# A minibinder for a Clostridium PHP domain protein

Our target is a Clostridium protein containing a polymerase/histidinol phosphatase (PHP) N-terminal domain. The site we are looking at is built mostly from loops, with a hydrophobic helical patch alongside.

Here is the target sequence, which may be just one domain of the protein: MSFKIIADYHTHTNIAKGHIPLFNIIWGEHAKGSIESNVKAGIKRGLKEIAITDHGYKHIAFGMKVSQYEKLRRLIDDFNKSSLLKENGFKILLGVECNIVTKEGDIDIKDEVIDYLDIICAGYHPGALQNPLLLTNYTEAAINAIEKYEISILNHPLEHVNPDIFEIGKVATLRNTALEINRSHRNMDIETIKKLKNMGVKFSLGSDAHKSEDVGKFGEAYNIAVNAGLTDDDIVNADGSAHISMKLLRN

And here is our starting binder, 63 residues long: MRKLDLSSGNPEDWAILDAISQELIERKMRKSGITDYRELFDYEPEEDDFTDDEMAFVIRLLA

The two are predicted to dock like this:
């Protein structure tokens, strides 16, 4: 036991209703928690910070609408000033779990949205209105995305894909992009994480919470990090990570 | 119709959503007269891009 997690940069909310109402009728909401209930769950778990990172706008079922971000920025700023958050020393970041949609590293984010964000996260997600003929090399796509955008975290980088994670890790280290160890998706194995750590790669533990009670739950991701020998020097959301700079869009 | 659980990372459920996504983008391209997907790079789906009947058909066909 060598670290304590004090932030969760991968949470979903019920504000992301997608673009096609029929999906919500047939399959229900993607995530159940409100921003407020996720915050309260994070506080109860002893976290000091969460990011709201709903899916980017190309996700047909559950993506955020571009038009939601201006008001959401104001609501989050107001919530951060509330007595609840101030009394608990708690902060909400506004972000996006973007989709990487081309081998050239394009992600589903608009320039106008970037101005409202604290954090950009990105990964591969089926259903993100990509053309598989254009996303033929995920190693190249992830590297190009990290080089083109201020991406803080590459989400679940082995889910549904099998890239050269070491080539990605080299670029991620140079760009201060963390690789996610995810509670619910396929992860890098322990030996791979050890090699990436020795290369200087930084990691983020993400809950991928779709219910408020899962905010700050890292489950097997925590065990993987411990068994790989990670410390607070390796984990961007650990207490005492003062040696690690995660790239944020706002201060 | 199969009930999808996209929060769990179930690969069968994600493959269904991906197939639906591909069919919808192809329909959008045909409706718009677009033959190069990169012309839709900035495309954000809107509620009226597809009718409820069209959506129900696509979901029934692929899910």

The binder's first helix lies against target I60 and the target loop around G127. A long connecting loop then runs past target K58, and the second helix meets the patch formed by target L22, F23 and W27.

All the structures and binding effects here are computed, not measured, and may be mistaken. Each mutant is built on the running best, initially the starting design, and its substitutions stay only if it does better.

## The connecting loop and its neighbours

For the Y43H mutant, the interface is predicted to bind worse. This loop position keeps its backbone hydrogen bond to target K58, but histidine loses tyrosine's contact with target L129, and binder L17 loses target I60. The larger ring probably reaches the leucine more easily.

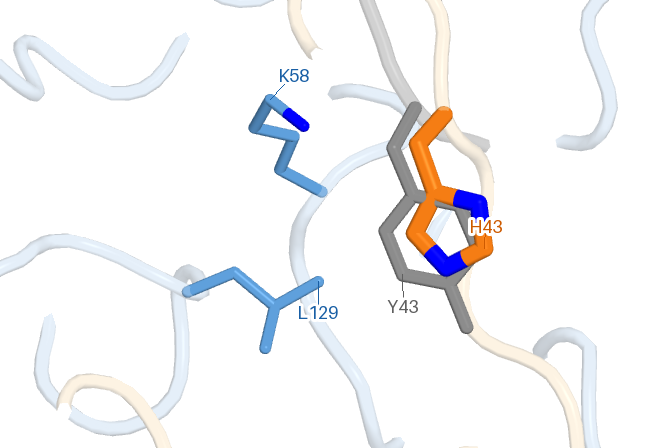
Y43H beside target K58 and L129, with the old side chain in gray, the new one in orange and target residues in blue. Each close-up shows one of several predicted models, with close polar atoms joined by dashes; the text follows the consensus of the predictions, so the two can differ.

Next door, the binder is altered by E44R, and its modelled grip loosens. The glutamate rests against target H19, Y57 and V66 and hydrogen-bonds to the V66 backbone. Arginine's side chain donates hydrogen bonds where glutamate accepts them, a plausible mismatch, but the mutant cannot be placed reliably enough to check.

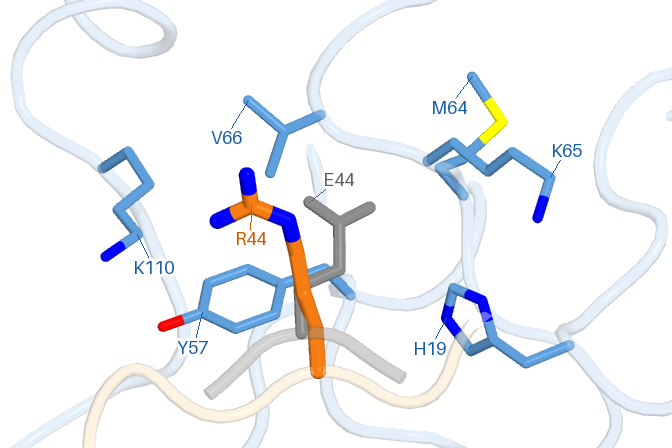
E44R with target H19, Y57, M64, K65, V66 and K110.

Following R38E and M55L together, predicted affinity decreases. Loop residue R38 forms salt bridges with target E104 and D106, while M55, in the second helix, touches target I20 and F23. We might expect those acids to repel a glutamate, but the new pose is uncertain and neither substitution is tested alone.

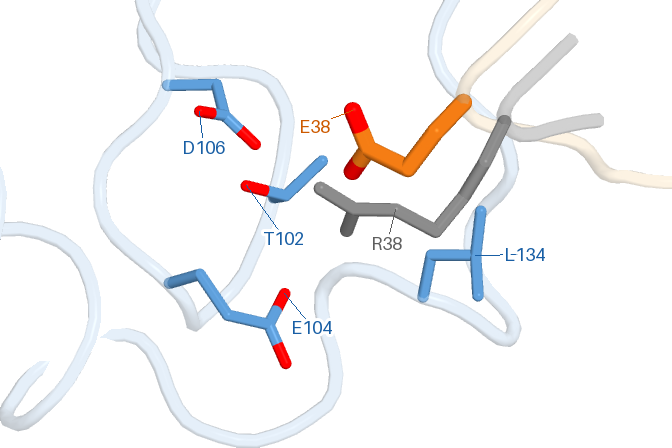
R38E laid onto the earlier design's pose, near target T102, E104, D106 and L134.

The computed effect of G9H with E44D is a reduction in binding. G9, in the loop before the first helix, has no stable partner on the target. Aspartate keeps the charge at position 44 but may be too short to reach the target V66 backbone. With paired changes and no dependable structure, that remains a guess.

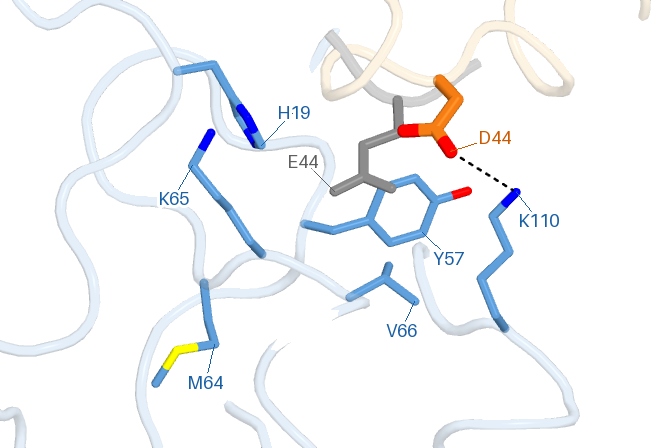
E44D with target H19, Y57, M64, K65, V66 and K110.

P45A with A63L makes the binder bind far worse in the prediction. P45 nestles against target H19 and L129 and makes a backbone hydrogen bond to H19, whereas the terminal A63 only grazes target W27. Proline's rigidity may shape the loop, though the mutant's placement is unresolved and either change could contribute.

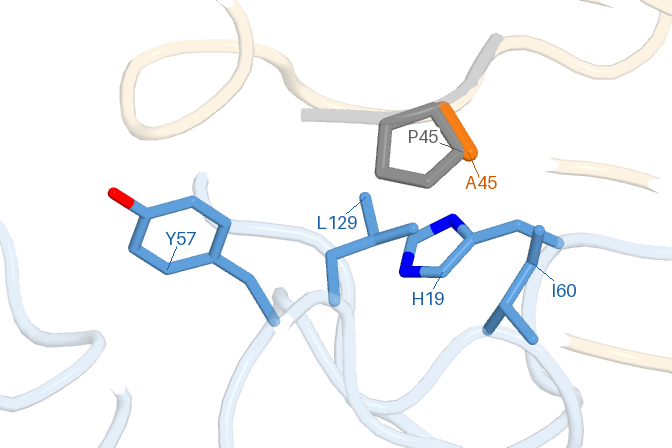
P45A among target H19, Y57, I60 and L129.

## The first helix and the adjoining loop

The modelled complex suggests that E26R tightens binding. Neither side chain at this first-helix position holds a lasting contact with the target, and elsewhere binder F41 loses its packing against target V101. The contacts do not explain the gain. We carry R26 forward.

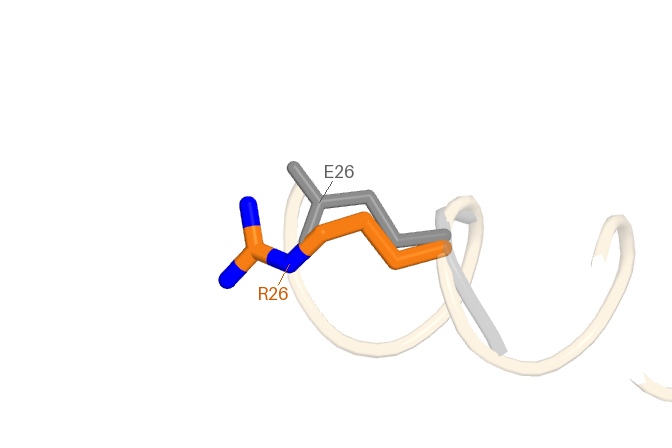
E26R, with no target residue near enough to be drawn.

For the F41V mutant, predicted binding is better. This loop residue keeps its backbone hydrogen bond to target K58 and its contact with target T102, while trading target L134 for D106. Binder D42 also gains a backbone hydrogen bond to target Y57, so the smaller side chain may let the loop settle more closely. V41 joins R26 in the running best.

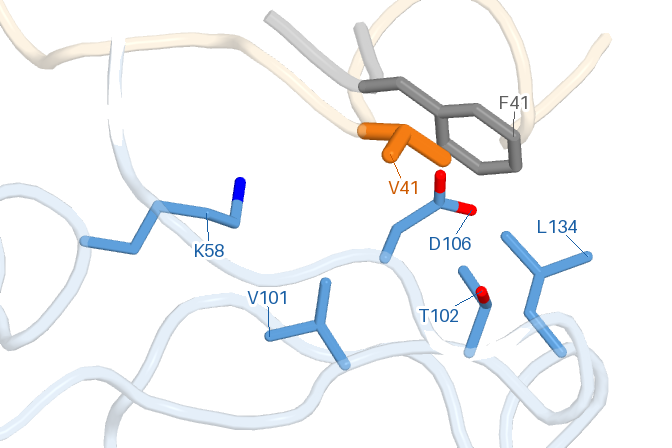
F41V with target K58, V101, T102, D106 and L134.

Now the binder is altered by D18I, and its computed grip becomes much looser. From the first helix, aspartate hydrogen-bonds to target Q130 and the target G127 backbone. Isoleucine still touches target P126, but its hydrocarbon side chain can make neither bond. Binder L17 and I20 also lose target I60.

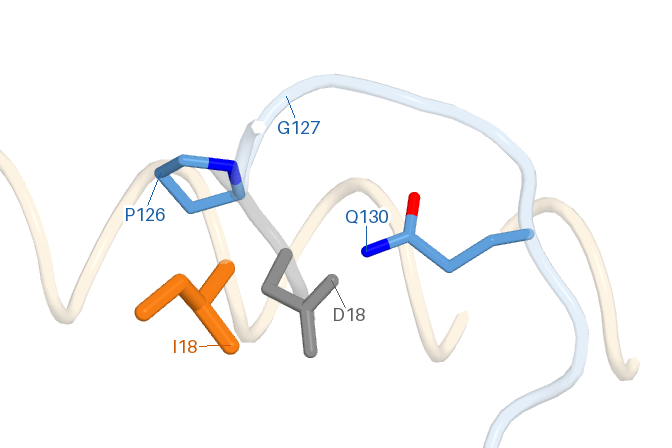
D18I beside target P126, G127 and Q130.

Following Y43E, expected affinity falls sharply against the running best. As with histidine, the backbone bond to target K58 survives and this position's contact with target L129 goes. A charged side chain is presumably a poor replacement for a ring against leucine. Contacts appear elsewhere, but the first helix loses packing against target I60 and F23.

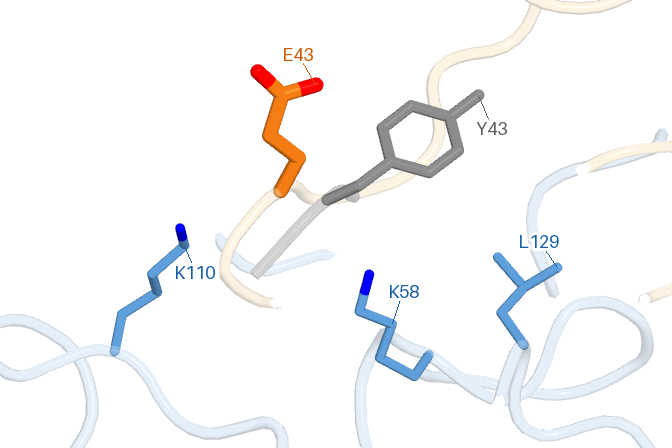
Y43E with target K58, K110 and L129.

The predicted effect of W14F with D18Q, both in the first helix, is a reduction in binding. Phenylalanine retains tryptophan's contacts with target P126 and H160. Glutamine, although polar, loses the bonds to target G127 and Q130, and binder S21 switches its hydrogen bond from target L129 to G127. Aspartate's length or charge may matter, but this pair cannot establish that.

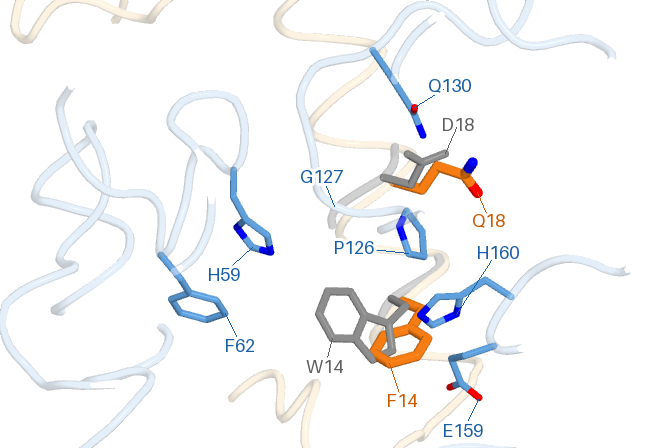
W14F and D18Q with target residues including F62, P126, G127, Q130 and H160.

Combining W14F with Y43H makes modelled binding far worse. This time F14 touches target P126 but not H160, and H43 again misses target L129. Binder D18, though unchanged, loses its bond to target G127, suggesting that the pair disturbs how the helix sits.

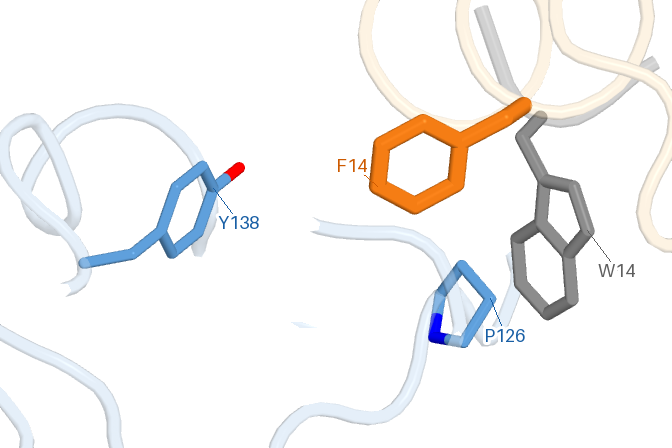
W14F near target P126 and Y138, with the old binder laid onto the new pose.

The modelled complex suggests that K3Y with D18V loosens binding. Near the binder's N terminus, tyrosine lies against target W27 and G28, where lysine only brushes W27. Valine, however, gives up the bonds to target G127 and Q130, and binder S21 and P45 lose hydrogen bonds too. The added packing apparently fails to compensate.

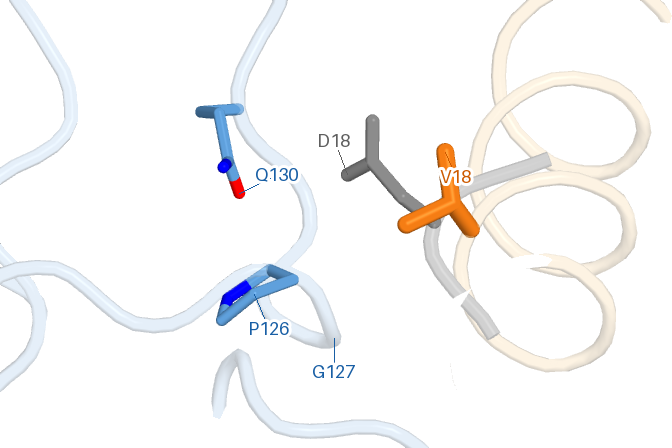
D18V beside target P126, G127 and Q130.

For the I25W mutant, the interface is expected to bind worse. Isoleucine in the first helix touches target L129, and tryptophan extends that reach to target Q130 and N131. Yet binder Y43 loses target L129, and binder L17 and I20 lose target I60. The bulky ring may gain its contacts by displacing other parts of the binder.

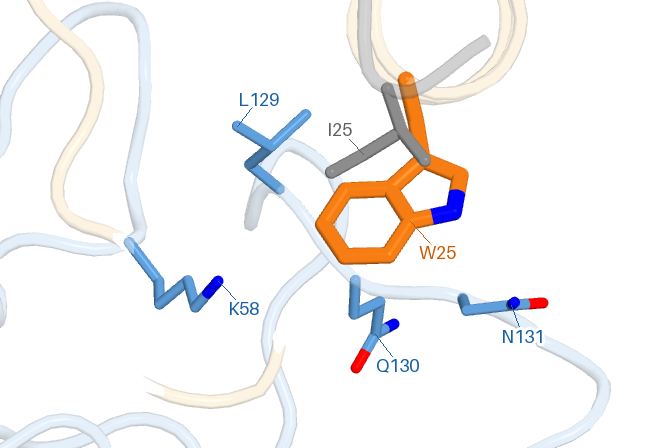
I25W with target K58, L129, Q130 and N131.

Back in the loop, the binder is altered by P45K, and its predicted grip weakens greatly. We have no trustworthy pose to show what replaces proline's contacts with target H19 and L129. Since this substitution comes alone, it strengthens the inference that proline's compact, rigid ring matters here.

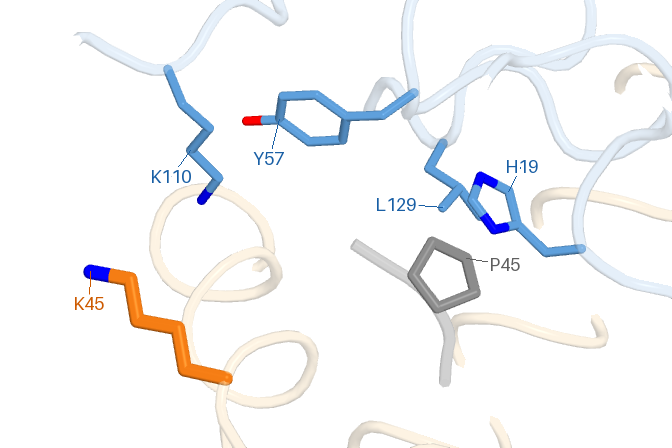
P45K laid onto the earlier design's pose, near target H19, Y57, K110 and L129.

## The faces of both helices

Following D18W and I59M, computed affinity decreases. W18 leans on target Q130 and P132 without aspartate's hydrogen bonds. In the second helix, I59 touches target L22, F23, I26 and W27, whereas the more flexible methionine finds no consistent contact. Either loss could account for the result.

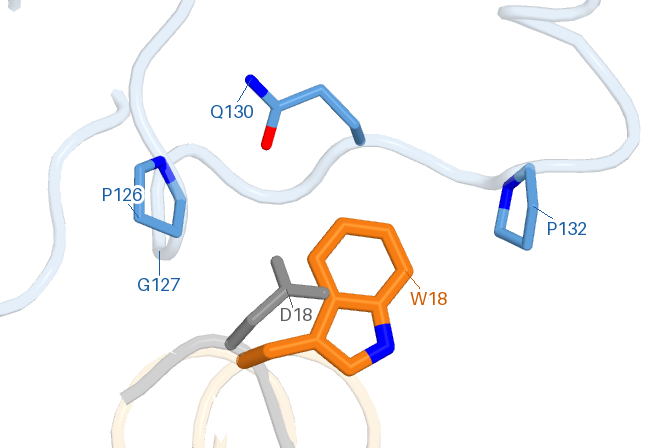
D18W with target P126, G127, Q130 and P132.

The predicted effect of M55F with I59F, judged against the running best, is an improvement. F55 keeps methionine's contacts with target I20 and F23 and adds L22 and W27, while F59 retains only target W27. Binder D52 gains a hydrogen bond to the target L22 backbone, although binder I20 loses its packing. The rings plausibly suit this hydrophobic patch, but we cannot credit either alone. We carry both forward.

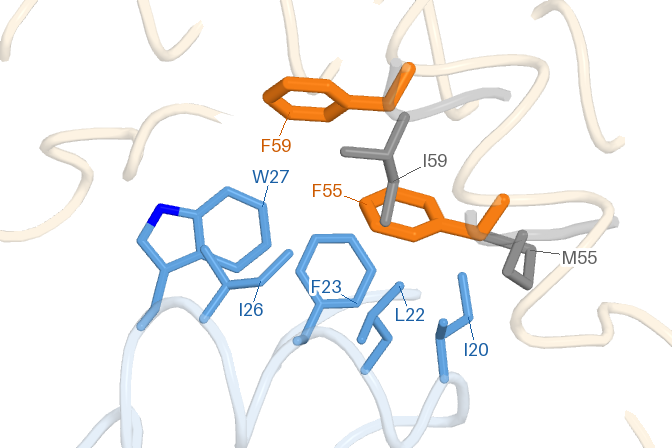
M55F and I59F against target I20, L22, F23, I26 and W27.

D18L makes the binder bind far worse in the prediction. Aspartate rests on target P126 and bonds to the target G127 backbone, while leucine merely skims target Y124 and P126. Binder W14, L17 and Q22 lose contacts as well, consistent with aspartate helping to anchor the first helix.

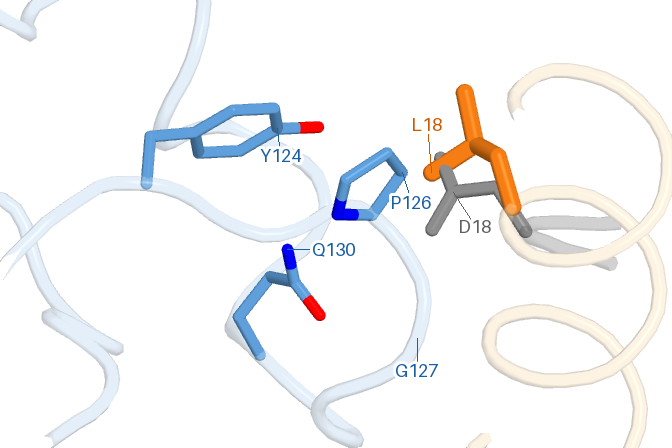
D18L with target Y124, P126, G127 and Q130.

## The whole interface

The best design overall carries E26R, F41V, M55F and I59F. It is predicted to bind far better than the start, and its interface is modelled with confidence.

Here is its sequence: MRKLDLSSGNPEDWAILDAISQELIRRKMRKSGITDYRELVDYEPEEDDFTDDEFAFVFRLLA

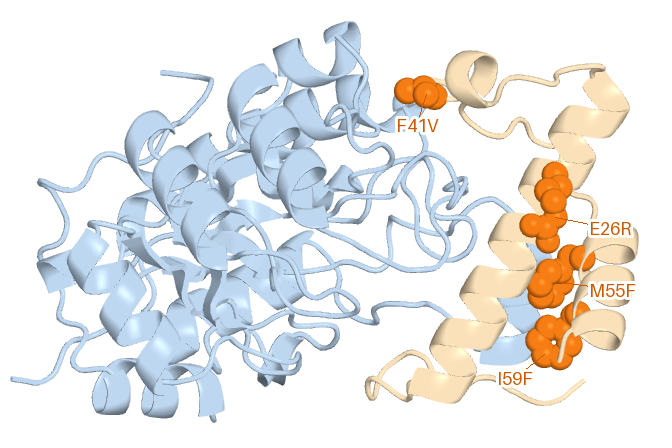
The whole final complex, with the target in pale blue, the binder in pale orange and side chains that differ from the start as orange spheres.

So what does this target want from a binder? In the first helix, the predictions favor aspartate at 18, bonded to the target G127 backbone, with W14 and L17 supplying hydrophobic packing nearby. Every mutant replacing that aspartate loses the bond and fares worse. Isoleucine is preferred over tryptophan at 25, and arginine over glutamate at 26, the latter for reasons we cannot see.

In the connecting loop, they favor backbone hydrogen bonds to target Y57 and K58, a compact valine at 41, and tyrosine at 43 and proline at 45 against target L129. Glutamate is favored at 44 and, less certainly, arginine at 38 facing target E104. In the second helix, they favor phenylalanines at 55 and 59 together on the hydrophobic patch.

What they advise against is reversing those loop charges, removing the proline or the tyrosine ring, and adding bulk at the expense of existing hydrogen bonds and packing.